The target is a tetratricopeptide repeat protein from Nitrososphaerota.

Target sequence: MTKKSPNSKKDAVYAKDESAYKNDDKKELVRLLSSGSRFYDDGKYPEAISEFDKALAIAPDDPIALSNKAGALIEMSQYEKAVPLLDKALTVDPLMASALYNKAAYLSLMGEINESLSYLERAIKINPDMAKLAKNDKDFLYVRNLPGFSVIVD

Starting minibinder: NPFEDLIEIFEEMVDKVDDPLELLEKTEKIADRRFKRANYRIQKAIKNSSDPEEIEELKEKLDELLKQQKEIDRIFDELEEEIEEEEEKKK

A model of the two together, with the target as the first chain:
Amino acid sequence: MTKKSPNSKKDAVYAKDESAYKNDDKKELVRLLSSGSRFYDDGKYPEAISEFDKALAIAPDDPIALSNKAGALIEMSQYEKAVPLLDKALTVDPLMASALYNKAAYLSLMGEINESLSYLERAIKINPDMAKLAKNDKDFLYVRNLPGFSVIVD
Amino acid sequence: NPFEDLIEIFEEMVDKVDDPLELLEKTEKIADRRFKRANYRIQKAIKNSSDPEEIEELKEKLDELLKQQKEIDRIFDELEEEIEEEEEKKK
């Protein structure tokens, strides 16, 4: 099971900031996000990225598309391409749990312990299910044995 | 220096883990990722610049990064040897 799977059902709510989009564009955006999430769940990350890129062509600042593309890039170990997308998603929606989680994972991989745990705690406050995900996530191996990690995930 | 705090972090943790060599390996992987991040950012800045003075400054930063990588690798080798010697004494 992929740890950074897009939370498409949960994240679909973020398409509510629709003032810049026509109704047909909104329907196509939702379709592309759903299609990309299915490719992601199947482990077809380049195909998922292609669908998310089409979504971003319609809605360049859509935080769900940005975060989902970043998640697929992370699964492909393309962290430096993923980080700007996460930062942009968090600029648009600072409470996006999936973006916070993926940022925490990146920071853990870079050995930025305190900043990683801060982002992880924020993600878990929004989506408590992410505590179990983080406990089993190889990207958090470096911080796993620290008391701060245990407090957050246990 | 992109590796600045890694040795300090390792030394704070090494007595708290069951397997010091495993901790060292994880620390080395972090150093490798930090090197790749710094290298990527410098190369991208060079690619995006048209100012010869800026390009020369970026090339100097790349040279410094490579020197820093060699120094941290030397320190990791010394730490590995020290850990292996301590484990040998326990046998």

All structures and binding effects described here are computed predictions, and none has been measured.

The first mutant is I9→V/R41→E. On the binder's first helix, I9 rests against target I113 and Y142, while R41, on the second helix, forms a salt bridge with target E80. The pair is predicted to impair binding severely, and no reliable bound arrangement emerges. Valine removes only a methylene group, whereas glutamate puts a negative charge opposite E80. Repulsion is a plausible cause, although the two mutations are not tested separately.

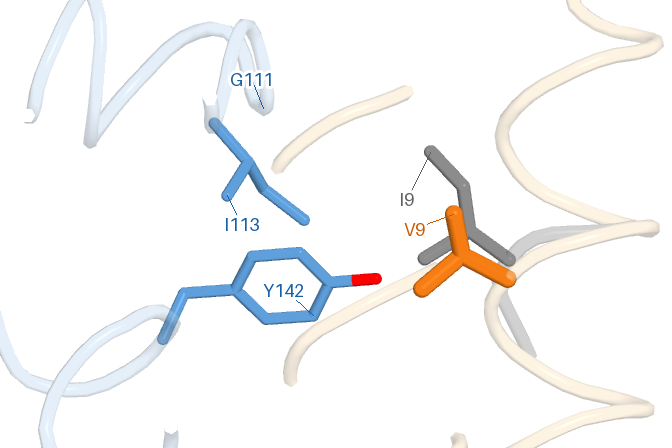
I9→V overlaid on the earlier design's pose near target G111, I113 and Y142, with the old side chain gray, the new one orange and target residues blue. Each close-up shows one of several predicted models, with close polar atoms joined by dashes; some don't hold up in repeat predictions, and the text doesn't count them.

I9→T/K26→A changes the same isoleucine along with K26, a second-helix residue lying against target Y142. This mutant is expected to enhance affinity and becomes the running best, so both mutations carry forward. T9 only grazes I113 and Y142, and A26 only grazes Y142. These lighter contacts do not explain the gain. Less crowding around the tyrosine is one possibility, but neither mutation can be credited alone.

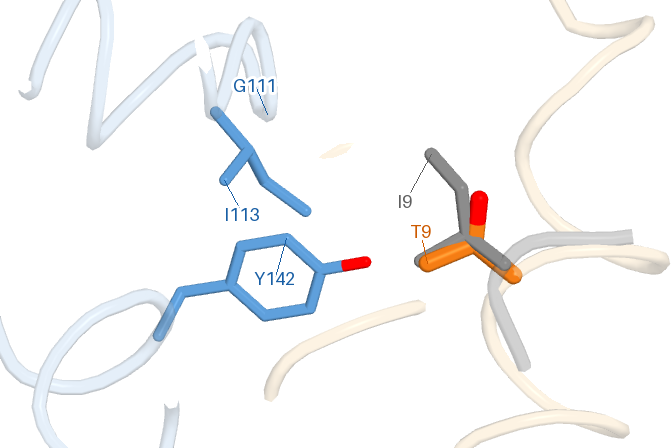
I9→T beside target G111, I113 and Y142.

Next comes M13→E/R33→K. M13, on the first helix, leans on target L146. R33, on the second, lies across target L109 and M110 and hydrogen-bonds to the L109 backbone. Predicted binding is greatly impaired, with no dependable placement of the binder. Glutamate brings a charge to a hydrophobic contact, and lysine, though still positive, lacks arginine's reach and its flat, hydrogen-bonding guanidinium group. Either could be responsible.

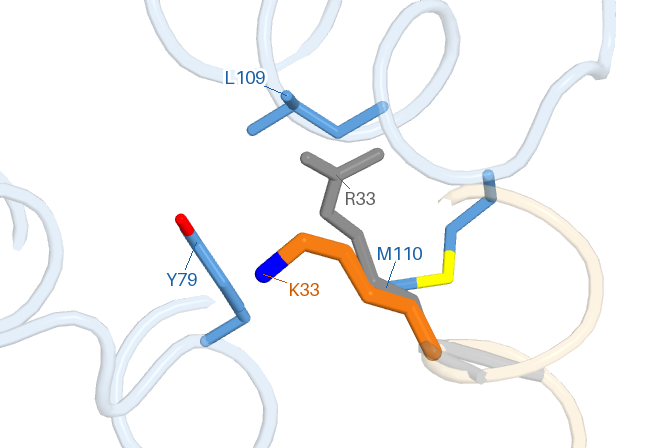
R33→K overlaid on the earlier design's pose, with target Y79, L109 and M110.

R37→K/R41→D alters two arginines a helical turn apart. In the running best, R37 contacts target E80 and M110 and hydrogen-bonds to Y106, while R41 pairs with E80. The mutant is expected to reduce affinity. K37 still sits against E80 and M110 but loses the hydrogen bond, and D41 finds no lasting partner. As in the first mutant, an acid replaces the salt bridge to E80, which may account for part of the cost.

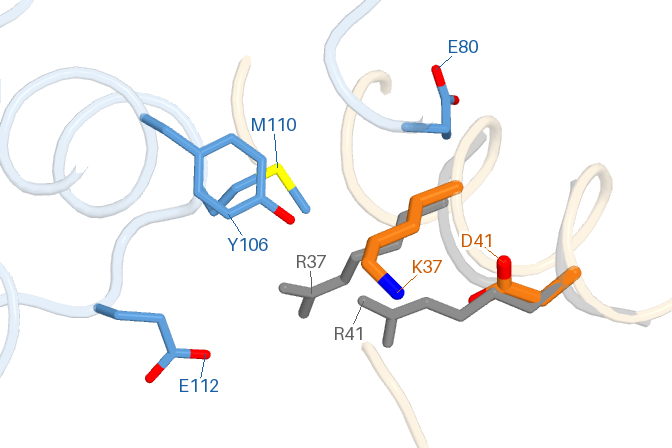
R37→K/R41→D with target E80, Y106, M110 and E112.

In R33→K/R34→N, the arginine that binds the target's L109 backbone changes together with its neighbor. R34 hydrogen-bonds to the backbone of target M110 and G111 and forms a salt bridge with E112. A large reduction in affinity is expected, and the complex cannot be modelled with confidence. These arginines meet the spot where a target helix ends and a loop begins. Such helix ends expose carbonyl oxygens that suit guanidinium groups, and the shorter replacements probably serve them poorly.

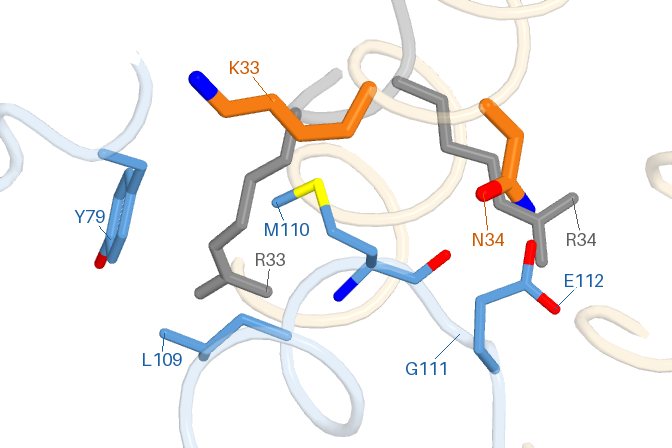
R33→K/R34→N with target Y79, L109, M110, G111 and E112.

R34→K/Y40→N again changes the arginine that ties together target M110, G111 and E112, this time with Y40, whose ring rests on target E80. Together they are predicted to impair binding sharply. K34 keeps the E112 salt bridge and the M110 backbone bond, and also lies against M110, but the bond to G111 is gone. N40 makes no stable contact, while binder A26 settles against Y142. Keeping the charge at 34 is not enough in this pairing, perhaps because the second backbone bond matters, or because the ring at 40 does.

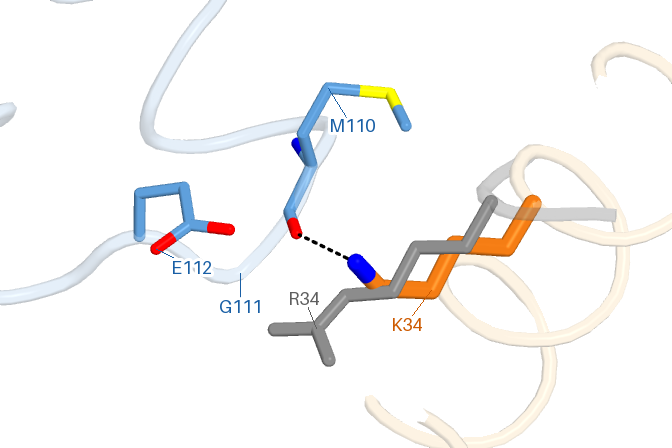
R34→K with target M110, G111 and E112.

I30→D/Y40→A mutates that tyrosine beside E80 along with I30, a second-helix residue nestled among target M110, G111 and Y142. Expected affinity falls steeply, and the binder has no well-defined position. Aspartate would have to shed water to enter a largely nonpolar site with no positive partner, which is likely costly. Losing the tyrosine ring may add to the penalty.

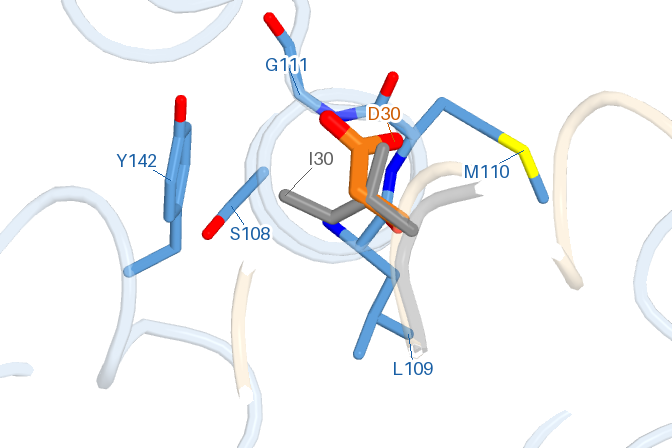
I30→D overlaid on the earlier design's pose, with target S108, L109, M110, G111 and Y142.

With R34→S/R41→Q, the mutations fall on the binder's salt-bridge partners for target E112 and E80, respectively. The mutant is predicted to impair binding greatly and yields no trustworthy complex. Both replacements are neutral, so neither can complement the target's acids, and serine is probably too short to reproduce R34's backbone hydrogen bonds.

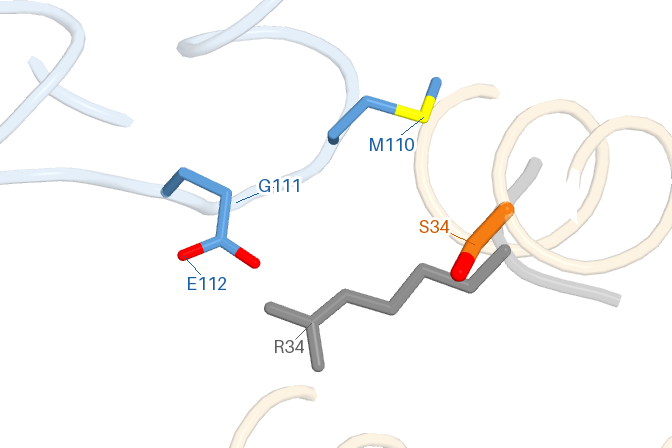
R34→S with target M110, G111 and E112.

R33→I/R34→S returns to the adjacent arginines that grip the target backbone from L109 to G111. Affinity is expected to be much reduced, and the bound orientation is uncertain. Isoleucine could in principle offer nonpolar contact to L109 and M110, but its side chain cannot donate a hydrogen bond. The result fits the idea that this stretch needs long hydrogen-bond donors, without showing which arginine matters more.

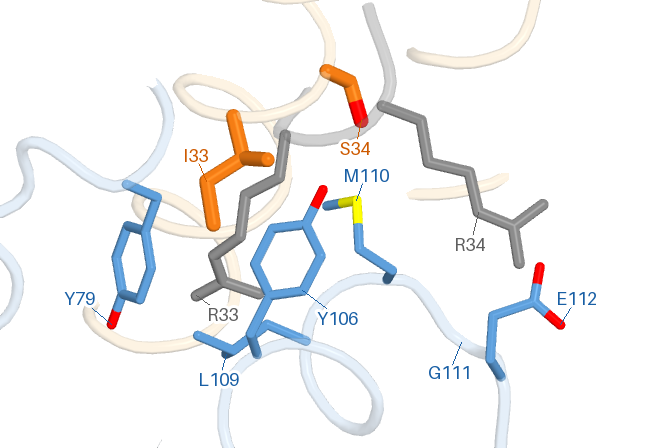
R33→I/R34→S with target Y79, Y106, L109, M110, G111 and E112.

T9→V/R37→P changes the threonine that skims target I113 and Y142 and the arginine that touches E80, Y106 and M110. The prediction is severely impaired binding, without a credible docked structure. Valine is about the size of threonine, but proline lacks a backbone amide hydrogen and tends to kink a helix. Distortion of the helix carrying R33 and R34 is the likelier explanation, though valine may contribute.

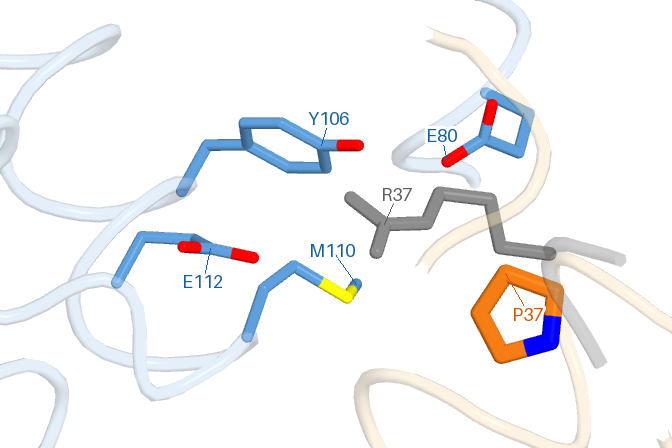
R37→P overlaid on the earlier design's pose, with target E80, Y106, M110 and E112.

M13→N/I30→V acts on both helices, at the methionine against target L146 and the isoleucine among M110, G111 and Y142. This combination is predicted to improve binding, and it joins T9 and A26 in the new running best. N13 still contacts L146, and V30 retains all of isoleucine's partners. In addition, binder T9 now rests on L146 and A26 sits more firmly on Y142. Smaller side chains may let the binder settle closer, although the share of each mutation is unknown.

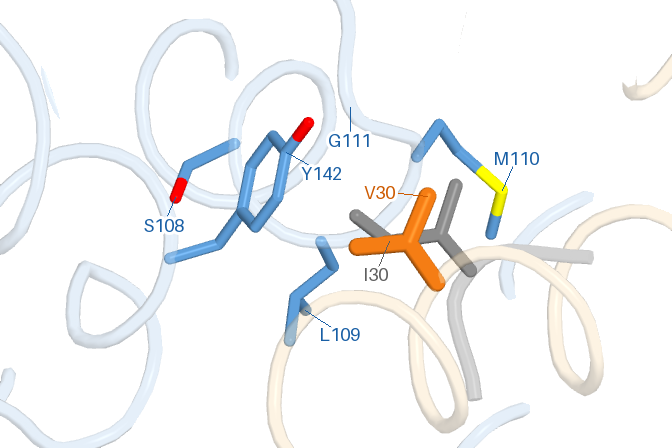
I30→V with target S108, L109, M110, G111 and Y142.

L23→Q/V30→K changes the new valine and L23, a second-helix residue that brushes target N145 and L146. It is expected to reduce affinity drastically, and no convincing binding mode is found. Lysine is long and charged, an unlikely fit for the site between M110 and Y142. Both charges have now fared badly at 30, suggesting a need for nonpolar character, though each came with another mutation.

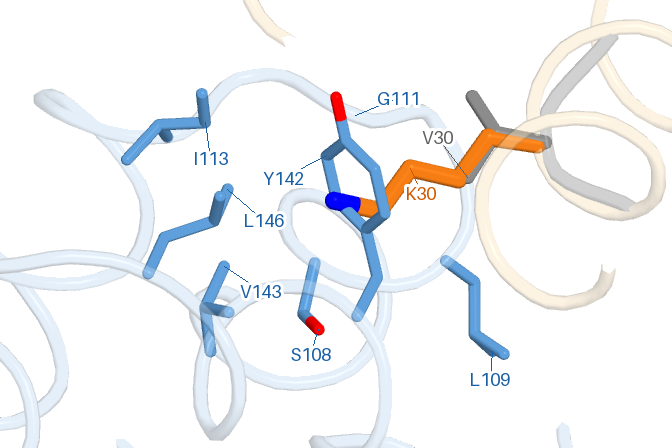
V30→K overlaid on the earlier design's pose, with target S108, L109, G111, I113, Y142, V143 and L146.

In A26→F/Y40→K, the starting residues are the alanine against target Y142 and the tyrosine against E80. Binding is predicted to be far weaker, with the binder's placement unresolved. Phenylalanine may be too bulky for the space beside Y142, which would agree with the earlier gain involving alanine. Lysine could in principle pair with E80, but any such benefit fails to rescue this mutant.

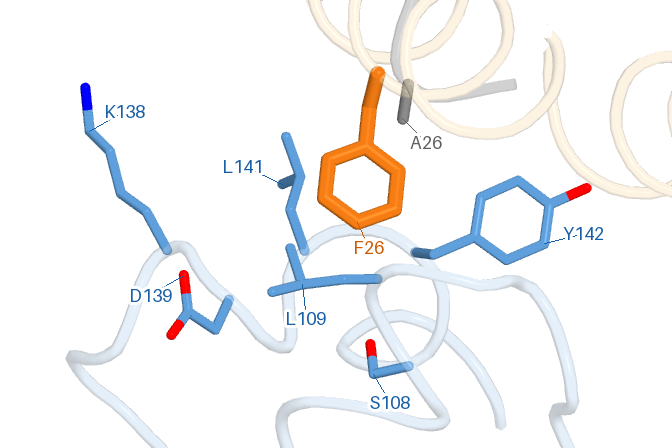
A26→F with target S108, L109, K138, D139, L141 and Y142.

L6→A/N13→A involves two first-helix residues: L6 lightly touches target Y142, and N13 lies against L146. The pair is expected to reduce affinity markedly. A6 still skims Y142, but A13 now only grazes L146, and binder V30 loses its contact with M110. Shrinking side chains apparently has a limit, since removing this much may loosen the fit even on the neighboring helix.

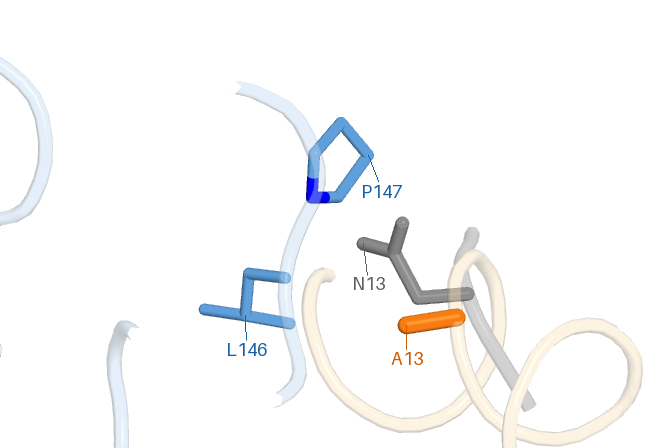
N13→A with target L146 and P147.

R37→L/R41→K revisits the arginine that contacts target E80, Y106 and M110 and the one that forms a salt bridge with E80. Predicted binding is essentially unchanged, and the running best stays as it is. L37 makes only glancing contact with Y106 and M110, as does K41 with E80, but binder K44 picks up a salt bridge to E80. That new pairing may offset the losses. R37's hydrogen bond thus appears dispensable here, which suggests that the earlier cost of R37→K/R41→D may owe more to the acid.

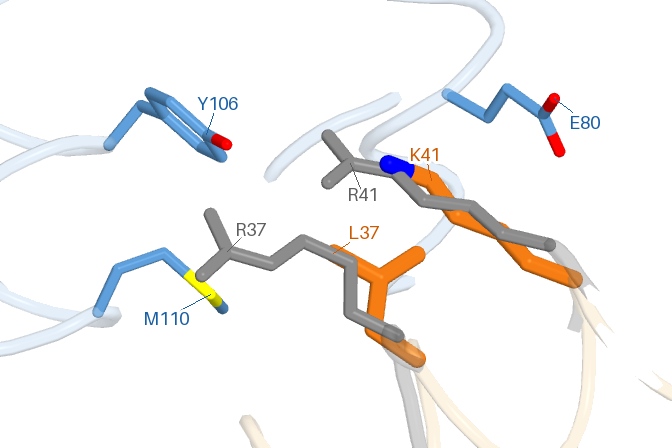
R37→L/R41→K with target E80, Y106 and M110.

The best design overall carries I9→T/M13→N/K26→A/I30→V. It is predicted to bind far better than the starting minibinder, and its interface is modelled with confidence.

Best design: NPFEDLIETFEENVDKVDDPLELLEATEKVADRRFKRANYRIQKAIKNSSDPEEIEELKEKLDELLKQQKEIDRIFDELEEEIEEEEEKKK

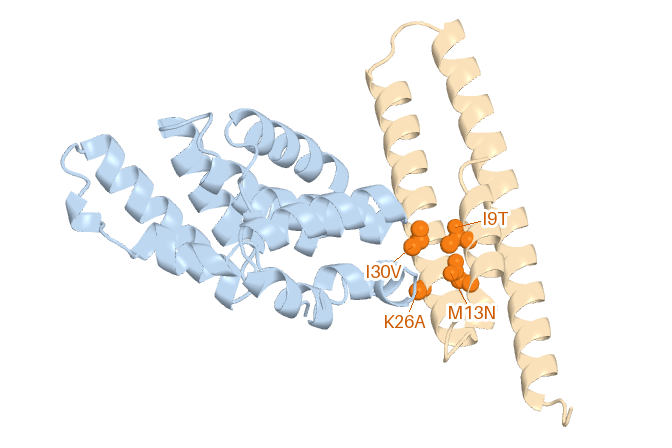
The whole final complex, with the target pale blue, the binder pale orange and side chains that differ from the start as orange spheres.

Because the mutations came in pairs, the preferences of single positions remain inferences. The predictions favor a binder whose second helix carries most of the interface, with arginines at 33 and 34 to hydrogen-bond to the target's L109–G111 backbone and pair with E112. Every mutant altering either arginine fares much worse, even with lysine. Around target M110, G111 and Y142, they favor a compact nonpolar residue such as valine at 30 and a small one such as alanine at 26. On the first helix, threonine at 9 and asparagine at 13 suit the contact with target L146.

Near target E80, the predictions favor keeping tyrosine at 40 and a positive charge within reach, supplied by R41 or perhaps K44. Position 37 can be arginine or, alongside K41, leucine. They argue against acids at 13 or 41, either charge at 30, a bulky ring at 26, proline within the second helix, and trimming both 6 and 13 to alanine.